Scientist: The site on this DUF3263 domain-containing protein from Microbacteriaceae mixes charged, polar and greasy side chains across helices and loops. An antibody has to cover that surface while repaying the cost of stripping water from it. How do different side chains cope?

The target sequence is: MGEAERAGADGTPVGPAPATGLSDRDRAVLDFEARGWKHAGAKEQAIRSQFGLSAARYYQLLGRVIESPAALVHDPMLVRRLQRVRADRLEARTERLRPPR

The starting antibody Fv is: VH: QVQLVQSGAEVKKPGASVKVSCKASGYTFTSSDINWVRQATGQGLEWMGWIDPESGSTGYAQKFQGRVTMTRNTSISTAYMELSSLRSEDTAVYYCARPPPDIPPPNFDYWGQGTTVTVSS VL: QSVLTQPPSVSAAPGQKVTISCSGSSSNIGNKLVSWYQQLPGTAPKLLIYDNSERPSGIPDRFSGSKSGTSATLGITGLQTGDEADYYCGTPDSSSSPGFVFGGGTKLTVL

Computed backbone of the complex, before any changes:
Amino acid sequence: MGEAERAGADGTPVGPAPATGLSDRDRAVLDFEARGWKHAGAKEQAIRSQFGLSAARYYQLLGRVIESPAALVHDPMLVRRLQRVRADRLEARTERLRPPR
Amino acid sequence: QVQLVQSGAEVKKPGASVKVSCKASGYTFTSSDINWVRQATGQGLEWMGWIDPESGSTGYAQKFQGRVTMTRNTSISTAYMELSSLRSEDTAVYYCARPPPDIPPPNFDYWGQGTTVTVSS
Amino acid sequence: QSVLTQPPSVSAAPGQKVTISCSGSSSNIGNKLVSWYQQLPGTAPKLLIYDNSERPSGIPDRFSGSKSGTSATLGITGLQTGDEADYYCGTPDSSSSPGFVFGGGTKLTVL
């Protein structure tokens, strides 16, 4: 039974086994973001405490997590908000870098 | 090939300081944190702290707060750990470690070879 | 006393199965991702399991990890004499001094 523990889109058995869905790390990241953070310094210390990461590495991870379809299924309101914030930042940066006419 | 190569063994007297180096190669030095872990003879692993090589930001275990300083020189891809006010119980093998470049941190898949520090009178 | 408690030793015969426990608290295992390390005699530790249950490339599937509540478990099936080593759990800890902690280690003997 080499595929007994697998679950996913390829038709493997349904069960409690891990799937191609949300990993433990991705879930931990989304749960962390759901706590609501008021101050950047406190968040960065909490990132170190929770994940053992620098802020830069954490935000790289977060960017990958929120692009995951499984993340959207897990917490659609949070993920859509984070995606919108990221899209707004990218749009604003692009406008600031556009050459004047 | 990812490699972490550490400086050689040190013999120190109580009250002195030691500075161990850890030269990284085979990956972008600033892409992963460097962690320091020690192990006394016949004992378990003891985490000491980390440094983010990009920013220089650090976090130290409380046991070593005030005695340890972690630094780096990005131009030569080298991290350093300095432990001051040495005592005999600081005798240990000191390791640097980092996660793989393709994530996931905070997981220590690459370790230096270890640096033996002996503190004796 | 380690923040993370492991049995000091476990043993089993070749081909058998063994589990190694790692007990912590809500400040660590209960809310953080767990990793496991194998240290063969005279060598640096090697990452065996990360993110509670994931295996790095090159680690065979007879090594498994799981976590429930504030405890984590390393499982090893099909024991081989080459599995004799010290095994450590590790995880971030957010108690009075936020950082990373290791368990005290478990010596596995294959009899």

Colleague: All the structures and binding effects we discuss are computed predictions, and none is a measurement. H: and L: mark the binder's heavy and light chains, and residues without a prefix belong to the target. Numbering runs sequentially along each chain, following no antibody scheme. Each step mutates the best design so far, the incumbent.

Scientist: Is the starting binder improved by H:Asp33Glu?

Colleague: It appears not; predicted binding is about the same. In CDR-H1, H:Asp33 forms salt bridges with Arg48 and Arg57. The longer glutamate keeps Arg48 but trades Arg57 for hydrogen bonds to Ser54, including its backbone. The exchange seems to balance out, and the starting design remains the incumbent.

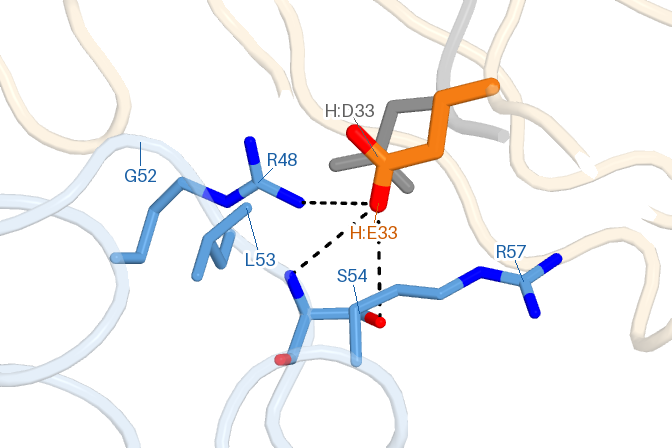
H:Asp33Glu near Arg48, Ser54 and Arg57, with the old side chain gray, the new one orange and target residues blue. Each close-up shows one of several predicted models, with close polar atoms joined by dashes; the text goes by what most predictions agree on, which may be fewer bonds.

Scientist: Sort H:Pro104Asp with L:Asp51Tyr into one of three bins: stronger binder, weaker binder, or no change.

Colleague: Weaker binder, by prediction. H:Pro104 in CDR-H3 only grazes Arg25, while L:Asp51 in CDR-L2 lies against that arginine and pairs with its charge. Tyrosine would give up the salt bridge, a plausible cost, but the variant cannot be placed reliably on the target.

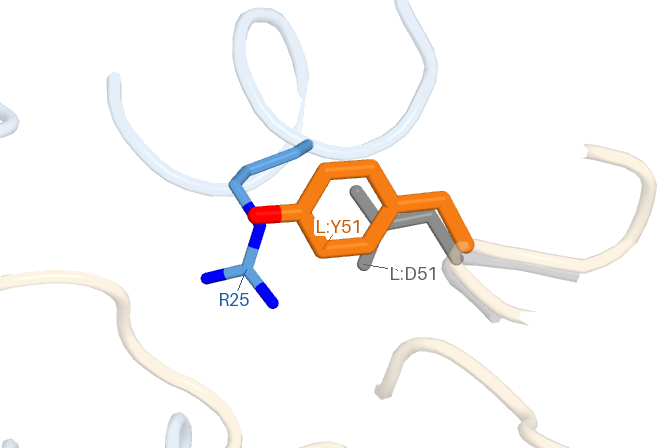
L:Asp51Tyr beside Arg25, with the variant laid onto the earlier design's pose.

Scientist: Would a variant with H:Ser31Trp and H:Trp50Glu bind better or worse than the incumbent?

Colleague: Worse, as modelled. The backbone of H:Ser31 in CDR-H1 hydrogen-bonds to Arg57, and H:Trp50 in CDR-H2 rests against Arg48. Glutamate may be a poor substitute for that broad ring despite its complementary charge, though the new pose is uncertain and either mutation could be responsible.

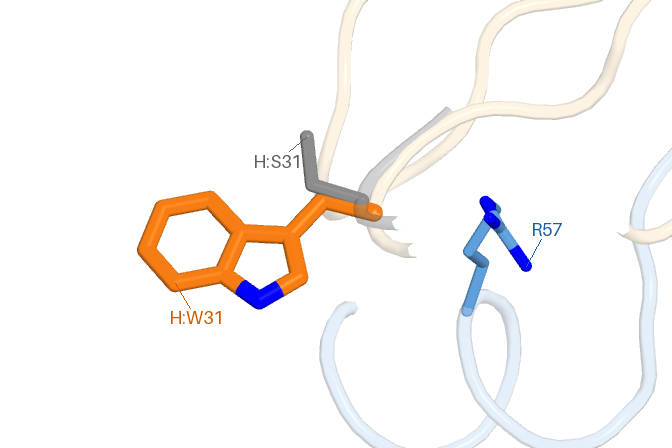
H:Ser31Trp beside Arg57, superimposed on the earlier pose.

Scientist: Do H:Pro106Tyr and L:Lys32Gln make this a better binder?

Colleague: No, a worse one is predicted. H:Pro106 in CDR-H3 sits against the target loop at Phe51 and Gly52, and L:Lys32 in CDR-L1 lies along Gln50. Tyrosine might crowd that loop, but there is no dependable structure to show it.

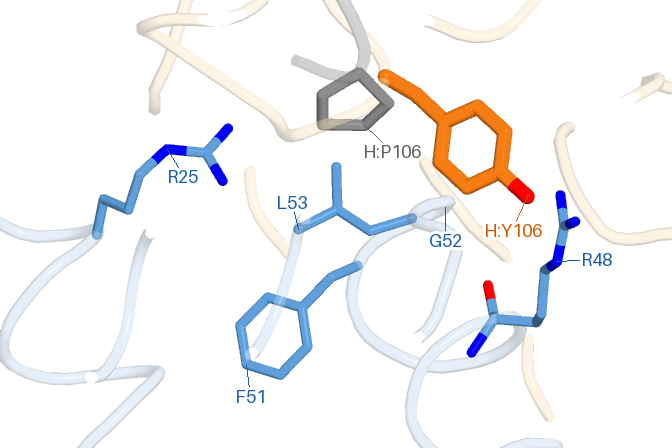
H:Pro106Tyr near Phe51, Gly52 and Leu53, overlaid on the earlier pose.

Scientist: What do H:Ser32Gln and L:Ser94His do to affinity?

Colleague: They lower the predicted affinity. H:Ser32 in CDR-H1 just brushes Arg57, as L:Ser94 in CDR-L3 does Ser49. Both replacements are larger, but their placement is unresolved, and these faint contacts don't explain the loss.

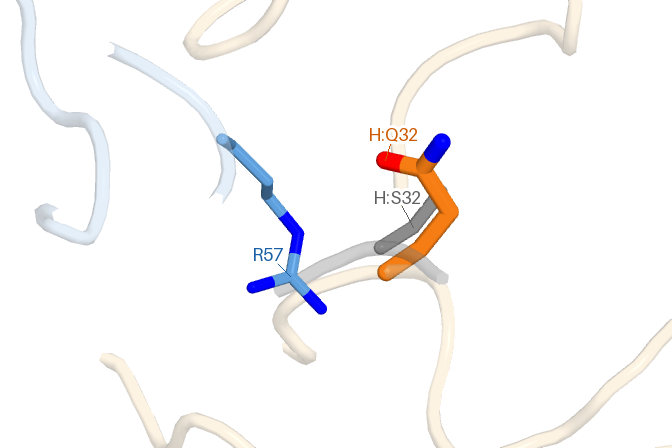
H:Ser32Gln beside Arg57, laid onto the earlier pose.

Scientist: Is the binder improved by H:Pro106Ser alone?

Colleague: It appears not; computed binding worsens. No trustworthy pose emerges, but here the cost belongs to one position. I infer that the proline ring helps by fitting against Phe51 and Gly52, by stiffening CDR-H3, or both.

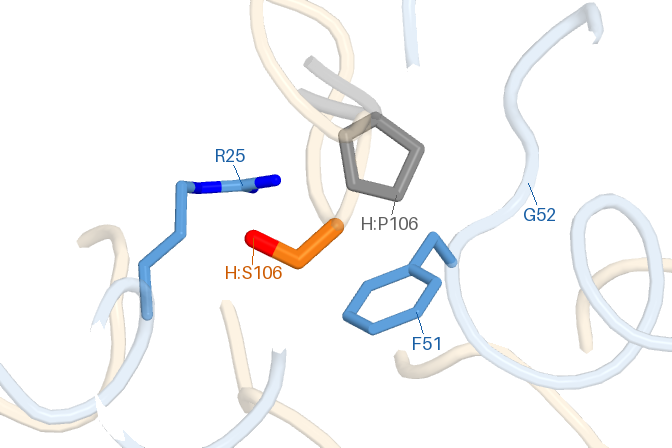
H:Pro106Ser near Arg25, Phe51 and Gly52, superimposed on the earlier pose.

Scientist: Where do H:Ser31Asp and H:Ser32Asp together belong: stronger, weaker, or no change?

Colleague: Stronger, the prediction says. H:Asp31 retains the backbone hydrogen bond to Arg57, and H:Asp32 turns a glancing contact into a salt bridge with it. Meanwhile, Arg57 loses its salt bridges to H:Asp33 and H:Asp52 and its hydrogen bond to the H:Thr30 backbone. The new arrangement may suit the arginine better, though neither mutation is tested alone. Both carry forward in the new incumbent.

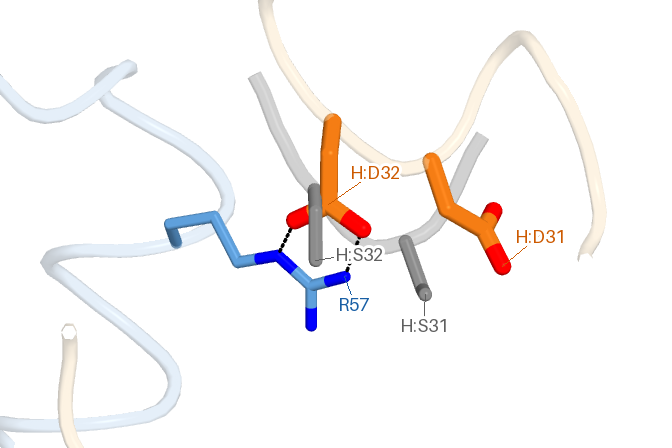
H:Ser31Asp and H:Ser32Asp beside Arg57.

Scientist: Would the H:Pro105Gly variant bind better or worse than that incumbent?

Colleague: Far better, as computed. This CDR-H3 proline touches Leu53 in the starting design but has no steady contact in the incumbent. Glycine only skims Phe51 and Leu53, yet the backbone of H:Pro101 gains a hydrogen bond to Arg57. Glycine allows backbone angles that proline forbids, so it probably lets the loop settle differently. This variant becomes the incumbent.

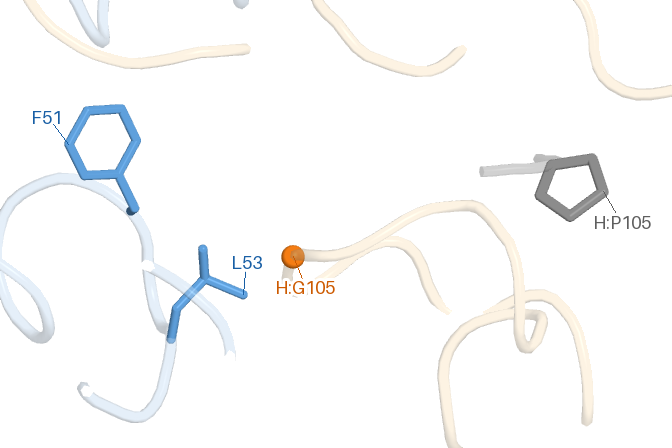
H:Pro105Gly near Phe51 and Leu53, with the old binder laid onto the new pose.

Scientist: Does H:Pro104Thr with L:Tyr50Asp make a better binder?

Colleague: No, a much worse one in the prediction. H:Pro104 now nestles against Leu53 and Arg57, with a backbone hydrogen bond to Arg25, which the framework residue L:Tyr50 lightly touches. Disturbing the proline's fit could matter, but without a reliable pose I cannot trace either mutation's effect.

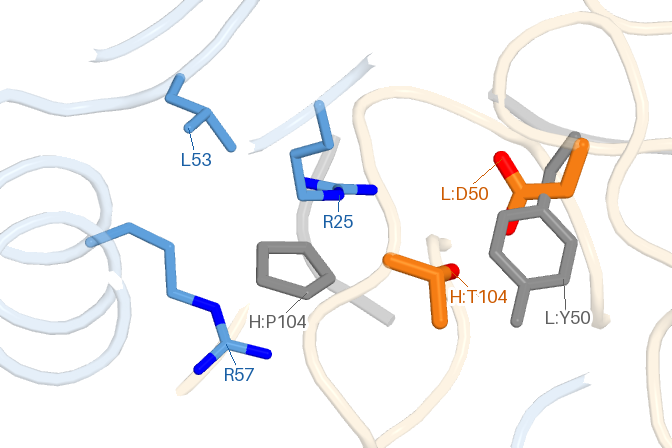
H:Pro104Thr and L:Tyr50Asp near Arg25, Leu53 and Arg57, overlaid on the earlier pose.

Scientist: What do H:Asp33Ser and H:Pro106Ser do to affinity?

Colleague: They sharply lower the modelled affinity. H:Ser33 hardly reaches Arg48, where aspartate makes a salt bridge. H:Ser106 replaces packing against Phe51 and Gly52 with a hydrogen bond between its backbone and that of Phe51. The binder also shifts: L:Leu33 meets Ala28 and L:Pro92 meets Gln50, but L:Asn31 loses its backbone bond to Gln50, and L:Lys32 approaches the likewise positive Arg35. Poorer charge matching plausibly contributes.

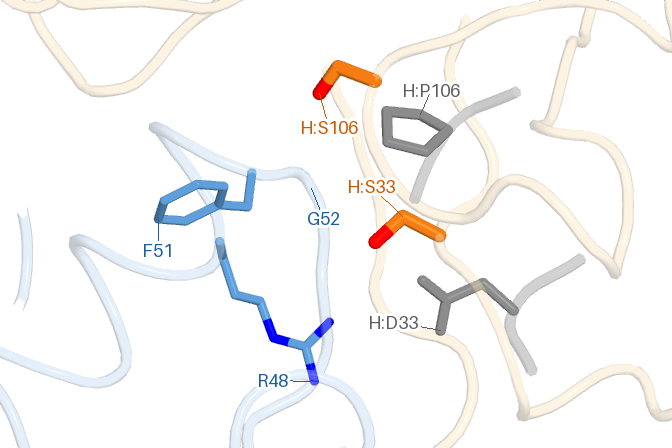
H:Pro106Ser and H:Asp33Ser with Arg48, Phe51 and Gly52.

Scientist: Is the binder improved by H:Asp33Glu with H:Pro106Ile?

Colleague: It appears not; predicted binding worsens greatly. Glutamate keeps the Arg48 salt bridge, and isoleucine still covers Phe51 and Gly52 while adding a backbone bond to Phe51. However, H:Pro101 loses its bond to Arg57. Since H:Asp33Glu is neutral in the starting design, I suspect that isoleucine alters the loop's shape, although the background differs here.

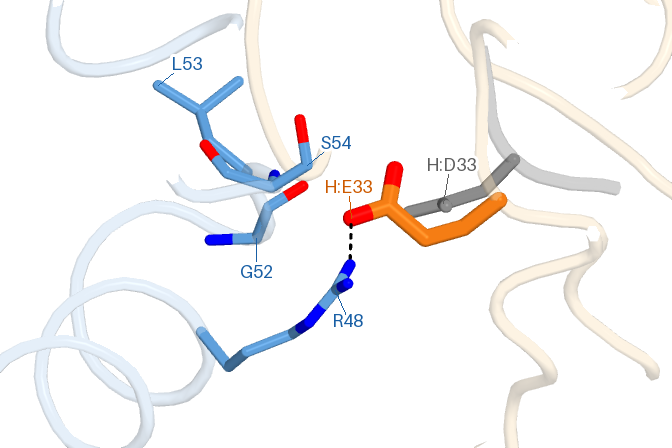
H:Asp33Glu near Arg48, Gly52, Leu53 and Ser54.

Scientist: Which bin takes L:Asn52Arg: stronger, weaker, or no change?

Colleague: Weaker, by a wide computed margin. This CDR-L2 asparagine hydrogen-bonds to Asp24, and arginine makes a salt bridge there instead. The contacts alone don't explain the drop. Perhaps immobilizing and dehydrating a long, charged side chain costs more than the pairing returns.

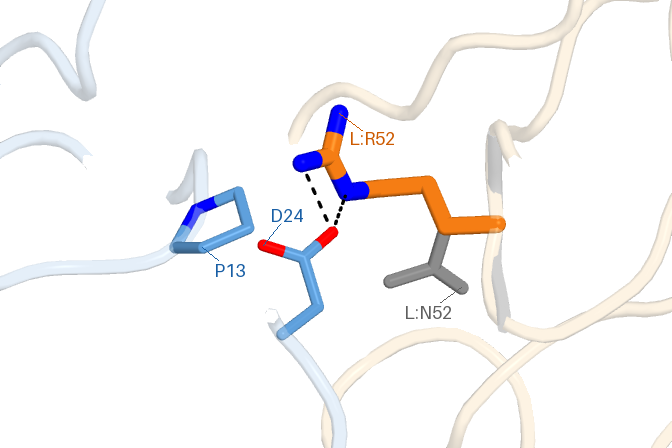
L:Asn52Arg with Pro13 and Asp24, the old binder laid onto the new pose.

Scientist: Would H:Pro104Asn with H:Gly105Asp bind better or worse than the incumbent?

Colleague: Far worse is the expectation. H:Asn104 merely grazes Arg25 and Arg64, giving up proline's packing and backbone bond, and H:Asp105 scarcely meets Arg57. H:Pro106 also leaves Gly52. H:Pro100 gains a backbone bond to Arg57 and L:Pro92 settles against Gln50 and Phe51, but these apparently cannot offset the lost fit in CDR-H3.

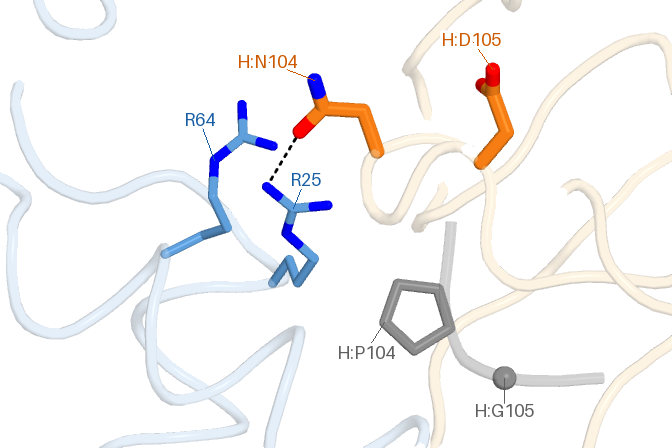
H:Pro104Asn and H:Gly105Asp near Arg25 and Arg64, with the old binder superimposed on the new pose.

Scientist: Do H:Asp32Leu and L:Phe100Tyr make it a better binder?

Colleague: No, a far worse one, as modelled. Leucine cannot reproduce the salt bridge from H:Asp32 to Arg57, while L:Phe100 in CDR-L3 has no stable target contact to lose. The missing charge is the likelier cause, but the mutations are not separated and the pose is uncertain.

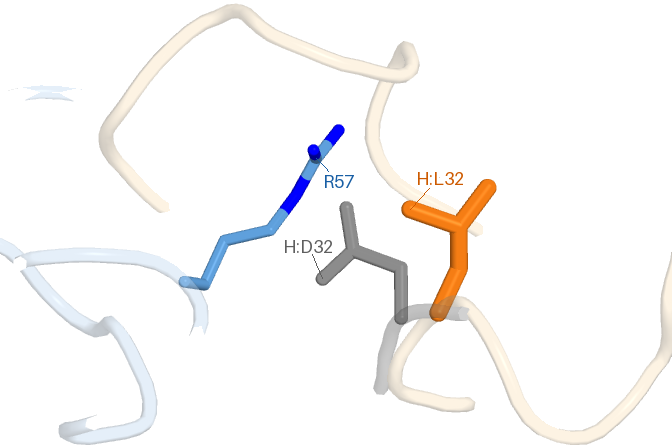
H:Asp32Leu beside Arg57, laid onto the earlier pose.

Scientist: What does H:Pro104Asp with H:Asn107Tyr do to affinity?

Colleague: Predicted affinity falls steeply. H:Asp104 keeps the Arg25 backbone bond and Leu53 contact and forms salt bridges with Arg57 and Arg64, while L:Pro98 gains contact with Ser49. Against that, H:Tyr107 in CDR-H3 loses asparagine's light touch on Arg25, and the bond from H:Pro101 to Arg57 disappears. The contacts don't readily account for so large a loss, which cautions against judging a design by its salt bridges.

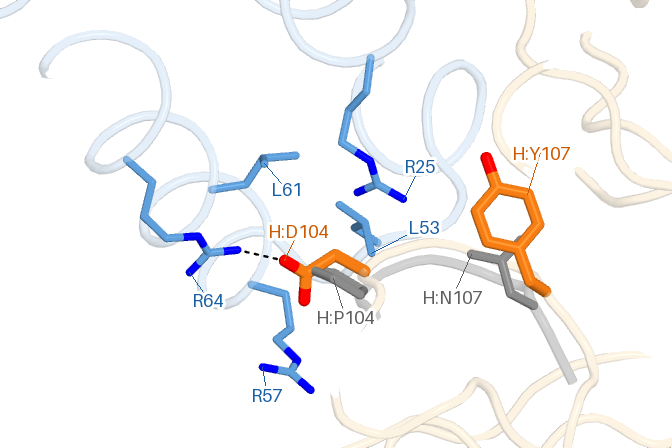
H:Pro104Asp and H:Asn107Tyr with Arg25, Leu53, Arg57 and Arg64.

Scientist: Is the binder improved by H:Asp33Trp with L:Arg55Trp?

Colleague: It appears not; computed binding is much worse. A bulky neutral ring at H:33 cannot keep the Arg48 salt bridge, whereas L:Arg55 in CDR-L2 has no lasting target contact. That points tentatively to the heavy-chain mutation, though the variant has no dependable pose.

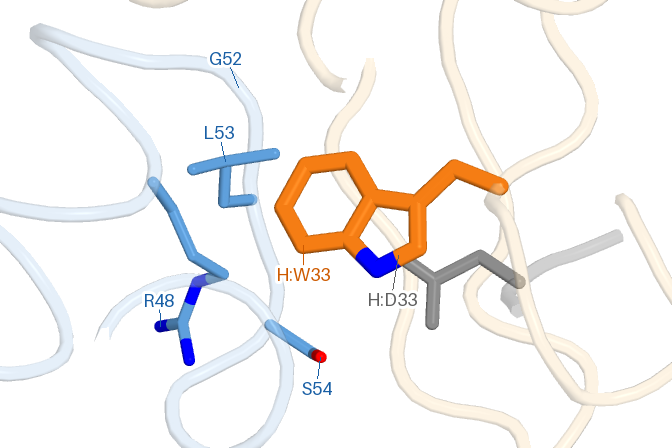
H:Asp33Trp near Arg48, Gly52, Leu53 and Ser54.

Scientist: Sort H:Pro104Phe with L:Pro92Leu: stronger, weaker, or no change?

Colleague: Stronger, by prediction. Phenylalanine retains contact with Leu53 and Arg57 and extends along the helix to Gln60, Leu61 and Arg64. In CDR-L3, leucine fits against Phe51 and Gly52, which proline only brushes. H:Ile103 gains a backbone bond to Arg57. In return, Arg25 loses its bond to the H:104 backbone and its salt bridge to L:Asp51, and H:Pro106 leaves Gly52. Broader nonpolar packing probably outweighs those losses, but the credit belongs to the pair. Both enter the incumbent.

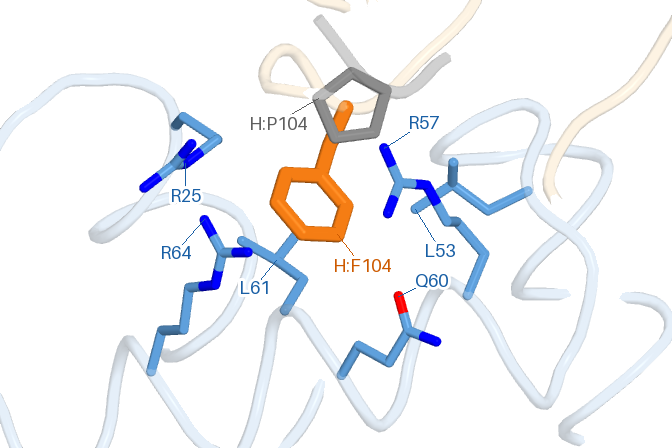
H:Pro104Phe among Leu53, Arg57, Gln60, Leu61 and Arg64.

Scientist: Would H:Asp33Val with L:Asn31Tyr bind better or worse than this incumbent?

Colleague: Far worse, as predicted. Valine removes the charge that pairs with Arg48, and tyrosine might disturb the backbone bond from L:Asn31 in CDR-L1 to Gln50. With no reliable pose, both explanations remain inferences. The incumbent stays.

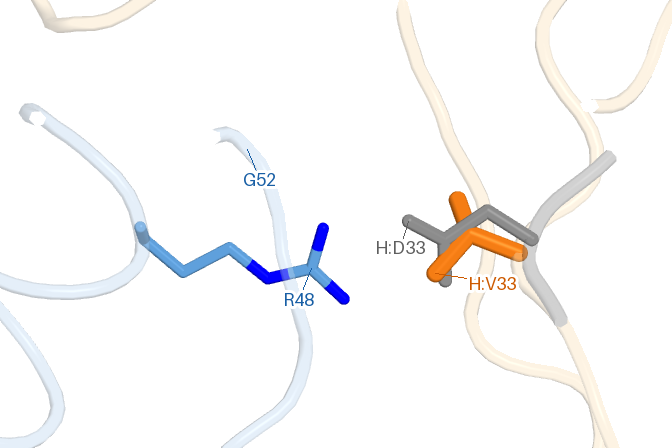
H:Asp33Val near Arg48 and Gly52, overlaid on the earlier pose.

Scientist: Which design ranks highest overall?

Colleague: The one carrying H:Ser31Asp, H:Ser32Asp, H:Pro104Phe, H:Pro105Gly and L:Pro92Leu. It is predicted to bind far better than the start, and its interface is modelled with confidence.

Its sequence is: VH: QVQLVQSGAEVKKPGASVKVSCKASGYTFTDDDINWVRQATGQGLEWMGWIDPESGSTGYAQKFQGRVTMTRNTSISTAYMELSSLRSEDTAVYYCARPPPDIFGPNFDYWGQGTTVTVSS VL: QSVLTQPPSVSAAPGQKVTISCSGSSSNIGNKLVSWYQQLPGTAPKLLIYDNSERPSGIPDRFSGSKSGTSATLGITGLQTGDEADYYCGTLDSSSSPGFVFGGGTKLTVL

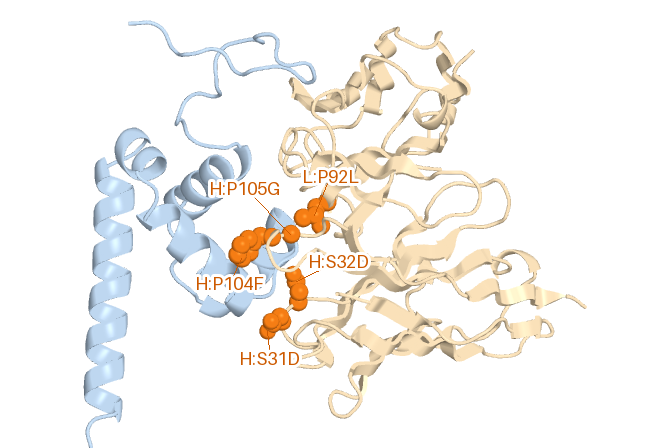
The whole final complex, with the target pale blue, the binder pale orange and side chains that differ from the start as orange spheres.

Scientist: So what does this target want from a binder?

Colleague: The predictions favor an acidic CDR-H1, with H:Asp32 facing Arg57 and H:Asp33 facing Arg48, which also rests against H:Trp50. In CDR-H3 they favor glycine at H:105, in a loop that offers Arg57 backbone hydrogen bonds from H:Pro101 and H:Ile103. They also favor, as a pair, an aromatic ring at H:104 spanning Leu53 and the adjoining helix, and leucine at L:92 over Phe51 and Gly52. The light chain completes the surface, with L:Asn31 and L:Lys32 at Gln50, L:Leu33 and L:Asp51 at Arg25, and the short, neutral L:Asn52 at Asp24.

They disfavor arginine at L:52 and replacing H:Pro106, although only serine is tested alone there. Variants that remove the acid at H:32 or H:33, or put a polar side chain at H:104, also fare poorly, always alongside another mutation. Even on this arginine-rich site, the predictions favor acids at particular positions, supported by close packing, over charge added wherever a salt bridge could form.